Nanobody design against an RHS repeat protein

The target is an RHS repeat domain-containing protein from Oceanospirillum beijerinckii, possibly just one domain of it. The site lies mostly on strands rich in aromatic and aliphatic side chains, with charged residues and loops alongside.

Target sequence: MQVQTNQQLPVSFRYDAQGRISQRITHLEDSEKPNIRTWYYDDNGEQPVRIQWEDGTSSQFEYDVEGNLVSTVNPAGHSERYQYGAFDKLIQSTDPLGASTFYFYNKEGEFSGVANS

Starting nanobody (VHH) binder: QVQLVESGGGLVQAGGSLRLSCAASRRLSSIGSMAWFRQAPGKEREFVAKINLVTEFPTYGDSVKGRFTISRDKGKNTVYLQMDSLKPEDTAVYYCAASLQGNARTGESYFAYWGQGTQVTVSS

A model of the two together, with the target as the first chain:
């Protein structure tokens, strides 16, 4: 006899003392160990500076003074960088090999196109 | 340019669950965010949930914390809103929205792309 138990995965969140989400815990019906994703913050930060993924690997993040993401380092150690223009809109991303993608907007502020270097 | 298409809305009894999906017509960018907003009759549109597409960090409105879960499919341009323990107060048109900004802001003005909405009705 087969029992169907995959209707909804239980998910819970934990919060740090400042009310920021610190963990996402997924309880799998057939597993004693839950999957856990953890977000780490600077003391005054609203956005995570490091994430430990469910598989134990990590990613790191940096932000500008406006709170925009300007740098990522993935679990393999590869970094990507981002630049912003008016109204905090993304205007350029640069991959780990130094290749850039440029993002353009019309006068209404709507995304209008991309170009590669 | 970018079209967002919501699906999964419908009628459900109080205490029940629904899962909404939002598909983007193309990949936005490596750092964008996708969000859900909702508007009940006679009320202003309110923020429901947001997920950063790089960090997968979720942000939730106070009225849905603990009951709703936003997630994404890493291989697709699709975001999901799992809605559990639904209440009649959750009845609204739910809108998917997207931004190229990588910050934590949740105001409507930070989202450039909007879907047409999907109706969710929770009966008692």
């Amino acid at each position: 006899m087969q029992v169907q138990t995959n209707q909804q995965l239980p998910v819970s969140f934990r919060y740090d003392a400042q009310g920021r989400i610190s963990q996402r815990i997924t309880h799998l019906e057939d597993s004693e160990k839950p999957n856990i994703r953890t977000w780490y913050y600077d003391d005054n930060g609203e956005q995570p500076v490091r994430i430990q993924w469910e598989d134990g690997t990590s990613s790191q993040f940096e932000y500008d003074v406006e709170g925009n993401l300007v740098s990522t380092v993935n679990p393999a150690g590869h970094s990507e960088r981002y630049q912003y223009g008016a109204f905090d809109k993304l205007i350029q991303s640069t991959d780990p090999l130094g290749a850039s993608t440029f993002y353009f907007y019309n006068k209404e502020g709507e995304f209008s196109g991309v170009a590669n270097s | 340019q970018v079209q967002l298409v919501e699906s999964g809305g419908g009628l459900v009894q109080a205490g029940g669950s629904l899962r909404l999906s939002c598909a983007a017509s193309r990949r936005l960018s490596s750092i964008g965010s996708m969000a859900w907003f909702r508007q009940a009759p006679g009320k202003e549109r309110e923020f429901v949930a947001k997920i950063n597409l790089v960090t997968e960090f979720p942000t939730y409105g106070d009225s849905v914390k603990g009951r709703f879960t936003i997630s994404r499919d890493k291989g697709k341009n699709t975001v999901y809103l799992q809605m559990d323990s639904l209440k009649p107060e959750d009845t609204a048109v739910y809108y998917c929205a997207a931004s190229l900004q990588g910050n934590a802001r949740t105001g409507e003005s930070y989202f450039a792309y909007w879907g047409q909405g999907t109706q969710v009705t929770v009966s008692s």

All structures and binding outcomes here are computed predictions, not experimental measurements. Numbering runs sequentially along each chain rather than following an antibody scheme. Mutations are always in the binder, and each design is compared with the parent sequence, the best one so far.

1. Binder F57 in CDR2 rests against target W39, Y41 and P48, while A112 in CDR3 has no consistent partner. What is your call on F57L/A112V: keep, cut or indifferent? Result: Keep; predicted binding improves, and this becomes the parent sequence. L57 meets target I21 and W39, and V112 reaches target F111. Either hydrophobic contact could explain the gain.

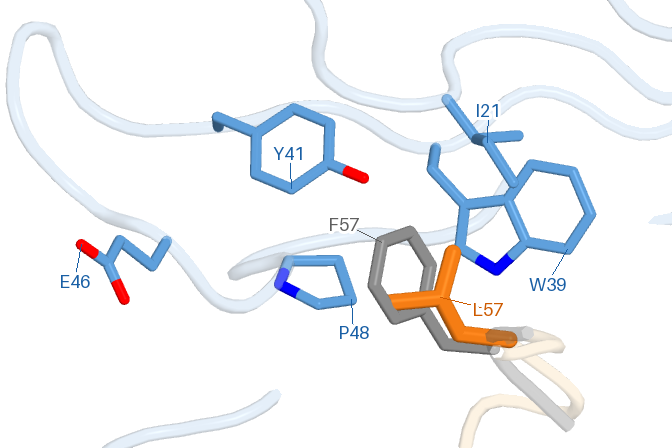
F57L near target I21, W39, Y41 and P48, with the old side chain gray, the new one orange and target residues blue. Here and below, any dashes link polar atoms that lie close in one sampled model; the text counts only contacts that most of the models share.

2. Binder V54 in CDR2 contacts target F61 and L69. After V54A, does the binder bind more or less avidly? Result: More avidly, the prediction suggests, so V54A is carried forward. Alanine only grazes target I51, W53, F61 and L69. The contacts do not explain the gain, though a smaller residue may ease crowding.

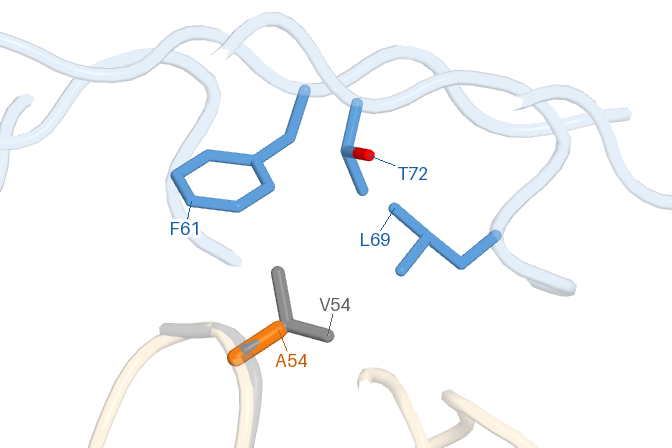
V54A beside target F61, L69 and T72.

3. Binder I31 in CDR1 lies against target L69 and Y82. How would I31L fare against the parent sequence? Result: Likely worse, by prediction. Leucine finds no lasting contact. Since the two residues are isomers, shape appears to matter here as well as hydrophobicity.

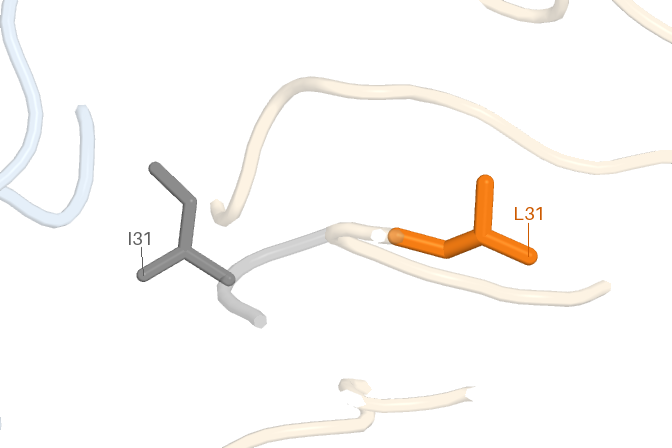
I31L, with the old binder superimposed on the new pose.

4. Binder L100 in CDR3 touches target Y103 and F111. Is L100M bad news for binding? Result: Yes, it is predicted to be. Methionine keeps target Y103 and trades F111 for L90. Its flexible, unbranched chain may fit this hydrophobic patch less well.

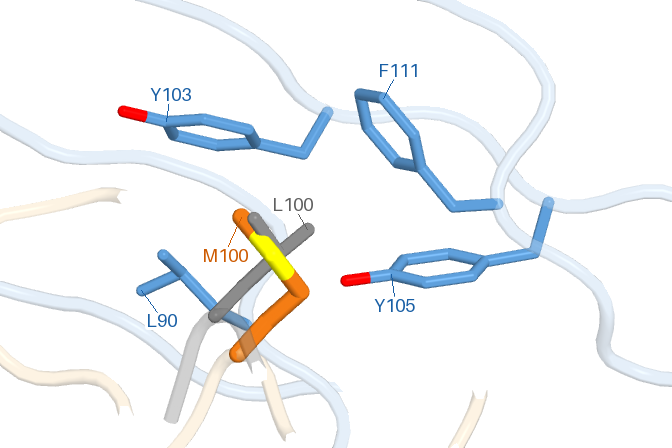
L100M among target L90, Y103, Y105 and F111.

5. Would you expect I31W, at the binder's contact with target L69 and Y82, to help engagement? Result: No, it is expected to hinder it. Tryptophan settles against target L90 and Y103 instead, and the binder repositions. The ring is probably too bulky for isoleucine's place.

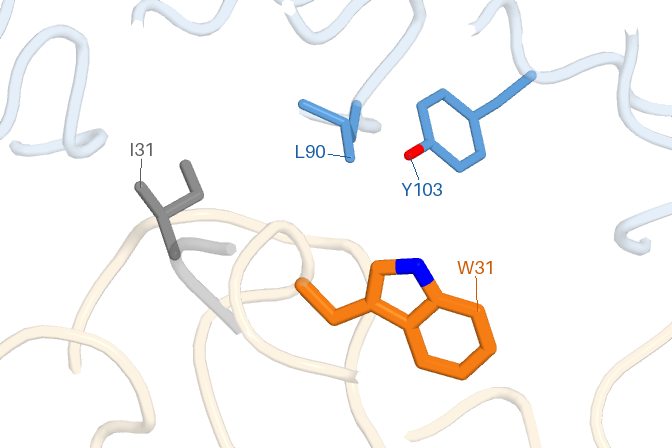
I31W near target L90 and Y103, with the old binder superimposed on the new pose.

6. Binder T55 in CDR2 touches target P48, I51 and F61, and its backbone hydrogen-bonds to W39. The backbone of binder S109 in CDR3 bonds to target K89. Keep, cut or indifferent on T55N/S109I? Result: Cut; predicted binding worsens sharply. N55 loses target I51 but bonds to Y63, while I109 loses the K89 bond. Asparagine may suit the nonpolar surroundings poorly, but either mutation could be responsible.

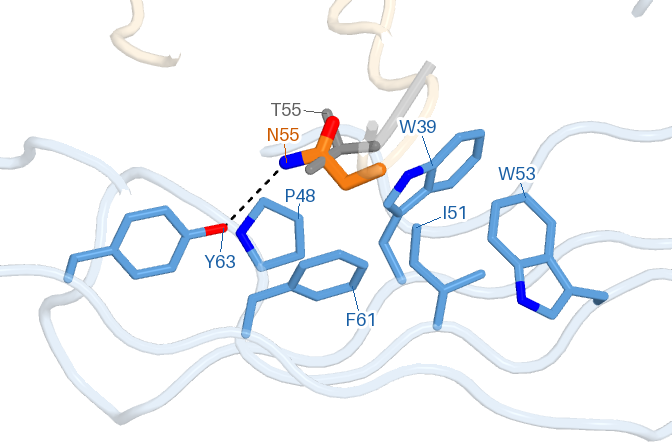
T55N near target W39, P48, I51, F61 and Y63.

7. Binder I31 contacts target L69 and Y82, and binder V112 contacts target F111. Is binding more or less avid after I31E/V112W? Result: Less avid, as modelled. E31 merely brushes target L69 and Y84, and W112 moves to target Y105. A charge is plausibly unwelcome beside L69, although the two effects cannot be separated.

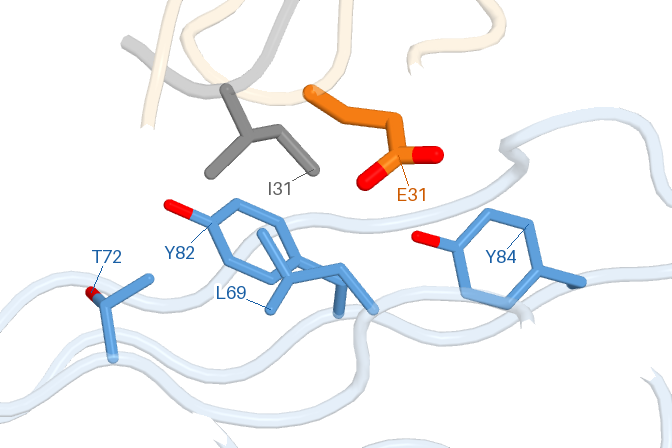
I31E beside target L69, T72, Y82 and Y84.

8. Binder N103 in CDR3 hydrogen-bonds to target N68. How would a binder carrying N103S compare? Result: It is predicted to fare worse. Serine only skims target Q47, G67 and N68, and is probably too short to make the bond. Neighbouring binder G102 also loses its backbone bond to target L69.

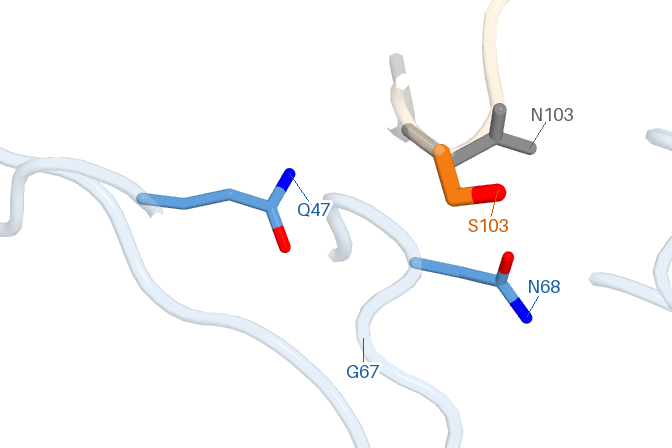
N103S near target Q47, G67 and N68.

9. Binder R105 in CDR3 forms a salt bridge with target D88 and a hydrogen bond with N68. Is R105D bad news? Result: Yes, computed binding weakens. Aspartate holds no target residue. The charge reversal removes the salt bridge and may add repulsion from target D88 and E66.

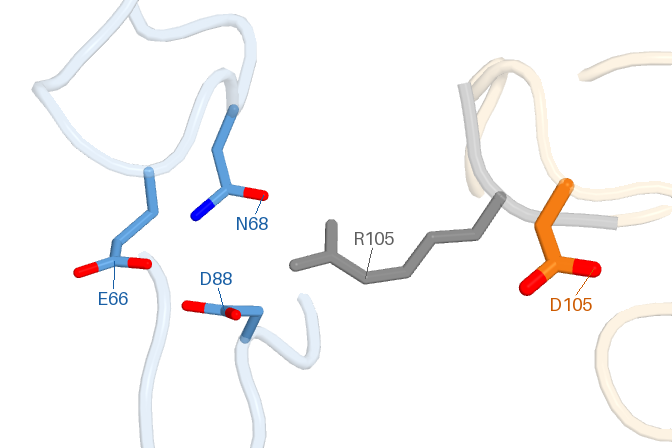
R105D with target E66, N68 and D88.

10. Binder Y110 in CDR3 lightly brushes target F87 and D88. Should Y110N help engagement? Result: No, predicted engagement seems unaffected, and the parent sequence stays. Asparagine makes no persistent contact, suggesting that the ring contributes little in this design.

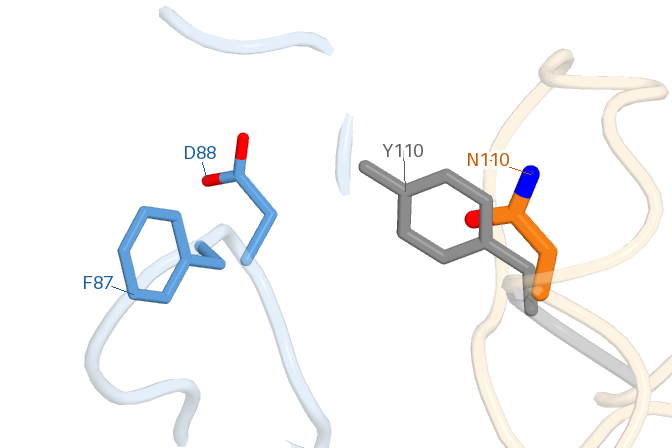
Y110N near target F87 and D88.

11. Binder Q101 in CDR3 touches target Y84, K89 and L90 and bonds to the D88 backbone, while binder R105 pairs with the D88 side chain. What is your call on Q101R/R105N? Result: Cut; modelled binding is far worse. R101 lies against target Y82 and L90, N105 loses its partners, and binder I31 loses target L69 and Y82. Giving up both links to D88 probably hurts, though neither mutation is isolated.

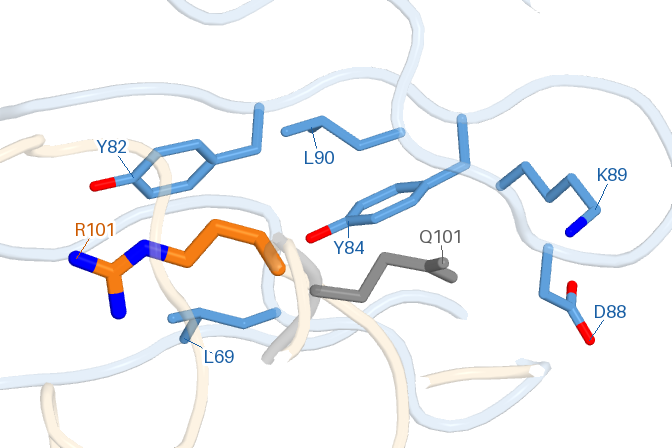
Q101R among target Y82, Y84, D88, K89 and L90.

12. Binder L57 now leans on target W39. Does L57I make binding more or less avid? Result: More avid, it seems from the prediction, and this is the new parent sequence. Isoleucine keeps target W39 and adds P48, perhaps because branching near the backbone fits better between them. Binder G102 gains a backbone bond to target Y84, while binder R105 loses its bond to target N68, which therefore looks dispensable.

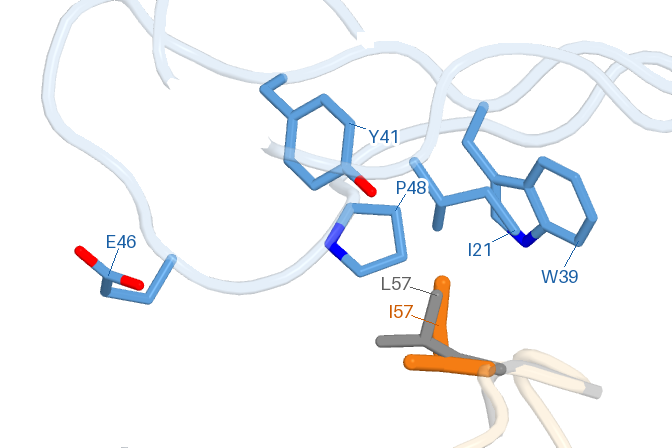
L57I near target I21, W39, Y41 and P48.

13. Binder I31 still contacts target L69 and Y82, and Y113 in CDR3 grazes target F111. How would I31Q/Y113Q fare? Result: Likely worse than the parent sequence, as computed. Q31 retains only target Y82, and Q113 has no stable partner. Lost hydrophobic contact at either position could account for it.

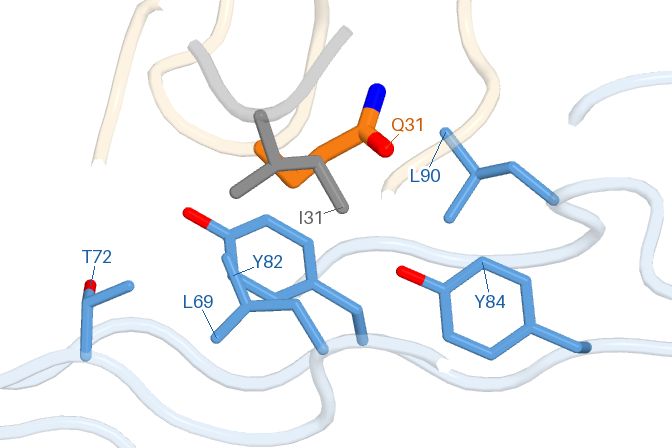
I31Q beside target L69, Y82, Y84 and L90.

14. Binder T55 sits against target P48 and F61, with its backbone bonded to W39. Is T55R bad news? Result: Yes, very bad news for predicted binding. Arginine keeps those contacts and adds target I51, but the binder moves and its CDR1 loses hold of target L69 and Y82. This spot probably needs a compact side chain, which would also fit the T55N/S109I outcome.

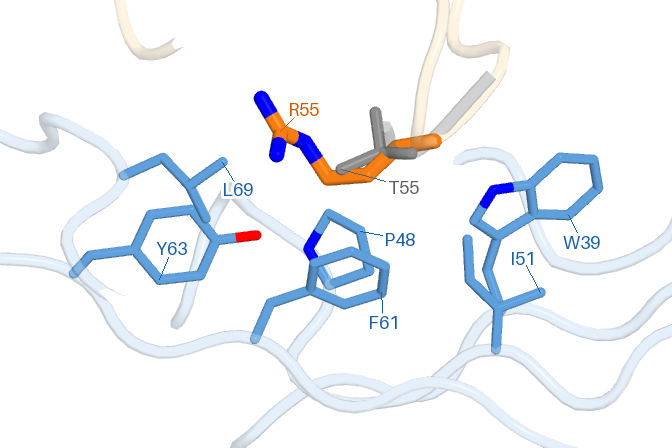
T55R among target W39, P48, I51, F61 and Y63.

15. With binder I31 against target L69 and Y82, and binder V112 against target F111, would I31P/V112D help? Result: No, it is predicted to hinder engagement severely. P31 touches target Y82 and L90 but not L69, and D112 stays beside target F111. Proline may distort CDR1, or the carboxylate may be a poor partner for an aromatic ring.

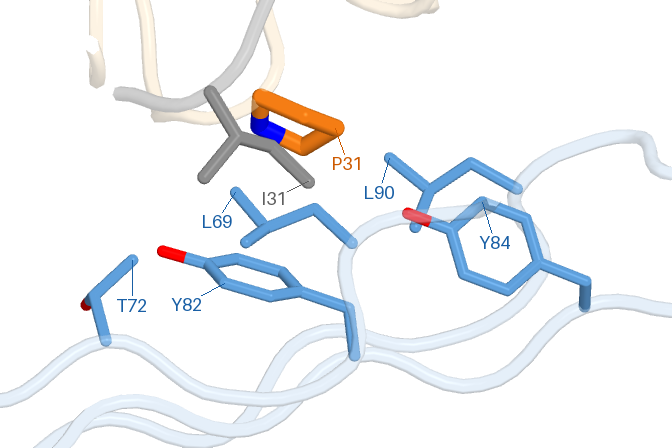
I31P near target L69, Y82, Y84 and L90.

16. Binder L100 now touches target L90, Y103 and F111, while A104 in CDR3 just reaches target Q47. Keep, cut or indifferent on L100V/A104L? Result: Keep; predicted binding improves, and both mutations enter the parent sequence. V100 retains target L90 and Y103, and L104 lies along target E46 and Q47. Binder N103 also gains a bond to the target's D88 backbone. Leucine's reach may help, but the credit cannot be divided.

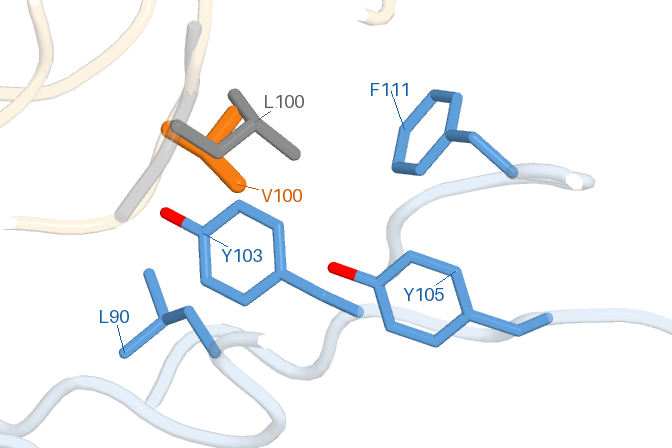
L100V among target L90, Y103, Y105 and F111.

17. Binder R105 still forms its salt bridge with target D88. Is binding more or less avid after R105I? Result: Much less avid, by prediction. Isoleucine engages nothing consistently, the binder changes position, and other CDR3 contacts lapse. As with R105D and Q101R/R105N, the missing charge pair is the likely cause.

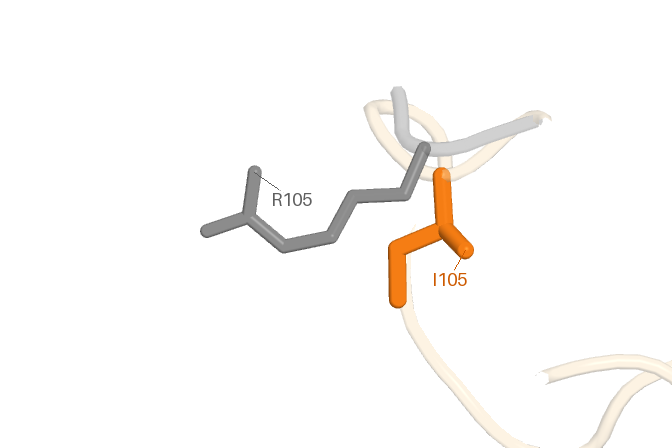
R105I, with the old binder superimposed on the new pose.

The best overall is design 16, which carries V54A/F57I/L100V/A104L/A112V. It is predicted to bind far better than the starting nanobody, with a confidently modelled interface.

Final sequence: QVQLVESGGGLVQAGGSLRLSCAASRRLSSIGSMAWFRQAPGKEREFVAKINLATEIPTYGDSVKGRFTISRDKGKNTVYLQMDSLKPEDTAVYYCAASVQGNLRTGESYFVYWGQGTQVTVSS

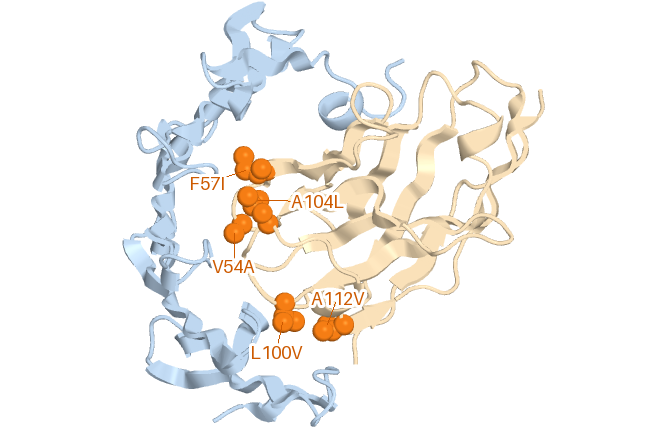
The final complex, with the target pale blue, the binder pale orange and side chains that differ from the start as orange spheres.

Against this target, the predictions favor close-fitting side chains on the hydrophobic patches, supported by specific polar links. In CDR1, binder position 31 prefers isoleucine against target L69 and Y82. In CDR2, they favor alanine at 54, compact threonine at 55 against target P48 and F61, and isoleucine at 57 against target W39 and P48. Binder E56 pairs with target R37, though it is never varied.

In CDR3, the predictions favor arginine at 105 for target D88 and asparagine at 103 for target N68, with binder Q101 against target Y84 and L90. Binder V100, L104 and V112 add contact with target L90 and Y103, E46 and Q47, and F111 respectively, although each arrives alongside another mutation. Position 110 appears tolerant. The changes to avoid are replacing I31, lengthening T55, putting methionine at 100, shortening N103 and removing the positive charge at 105.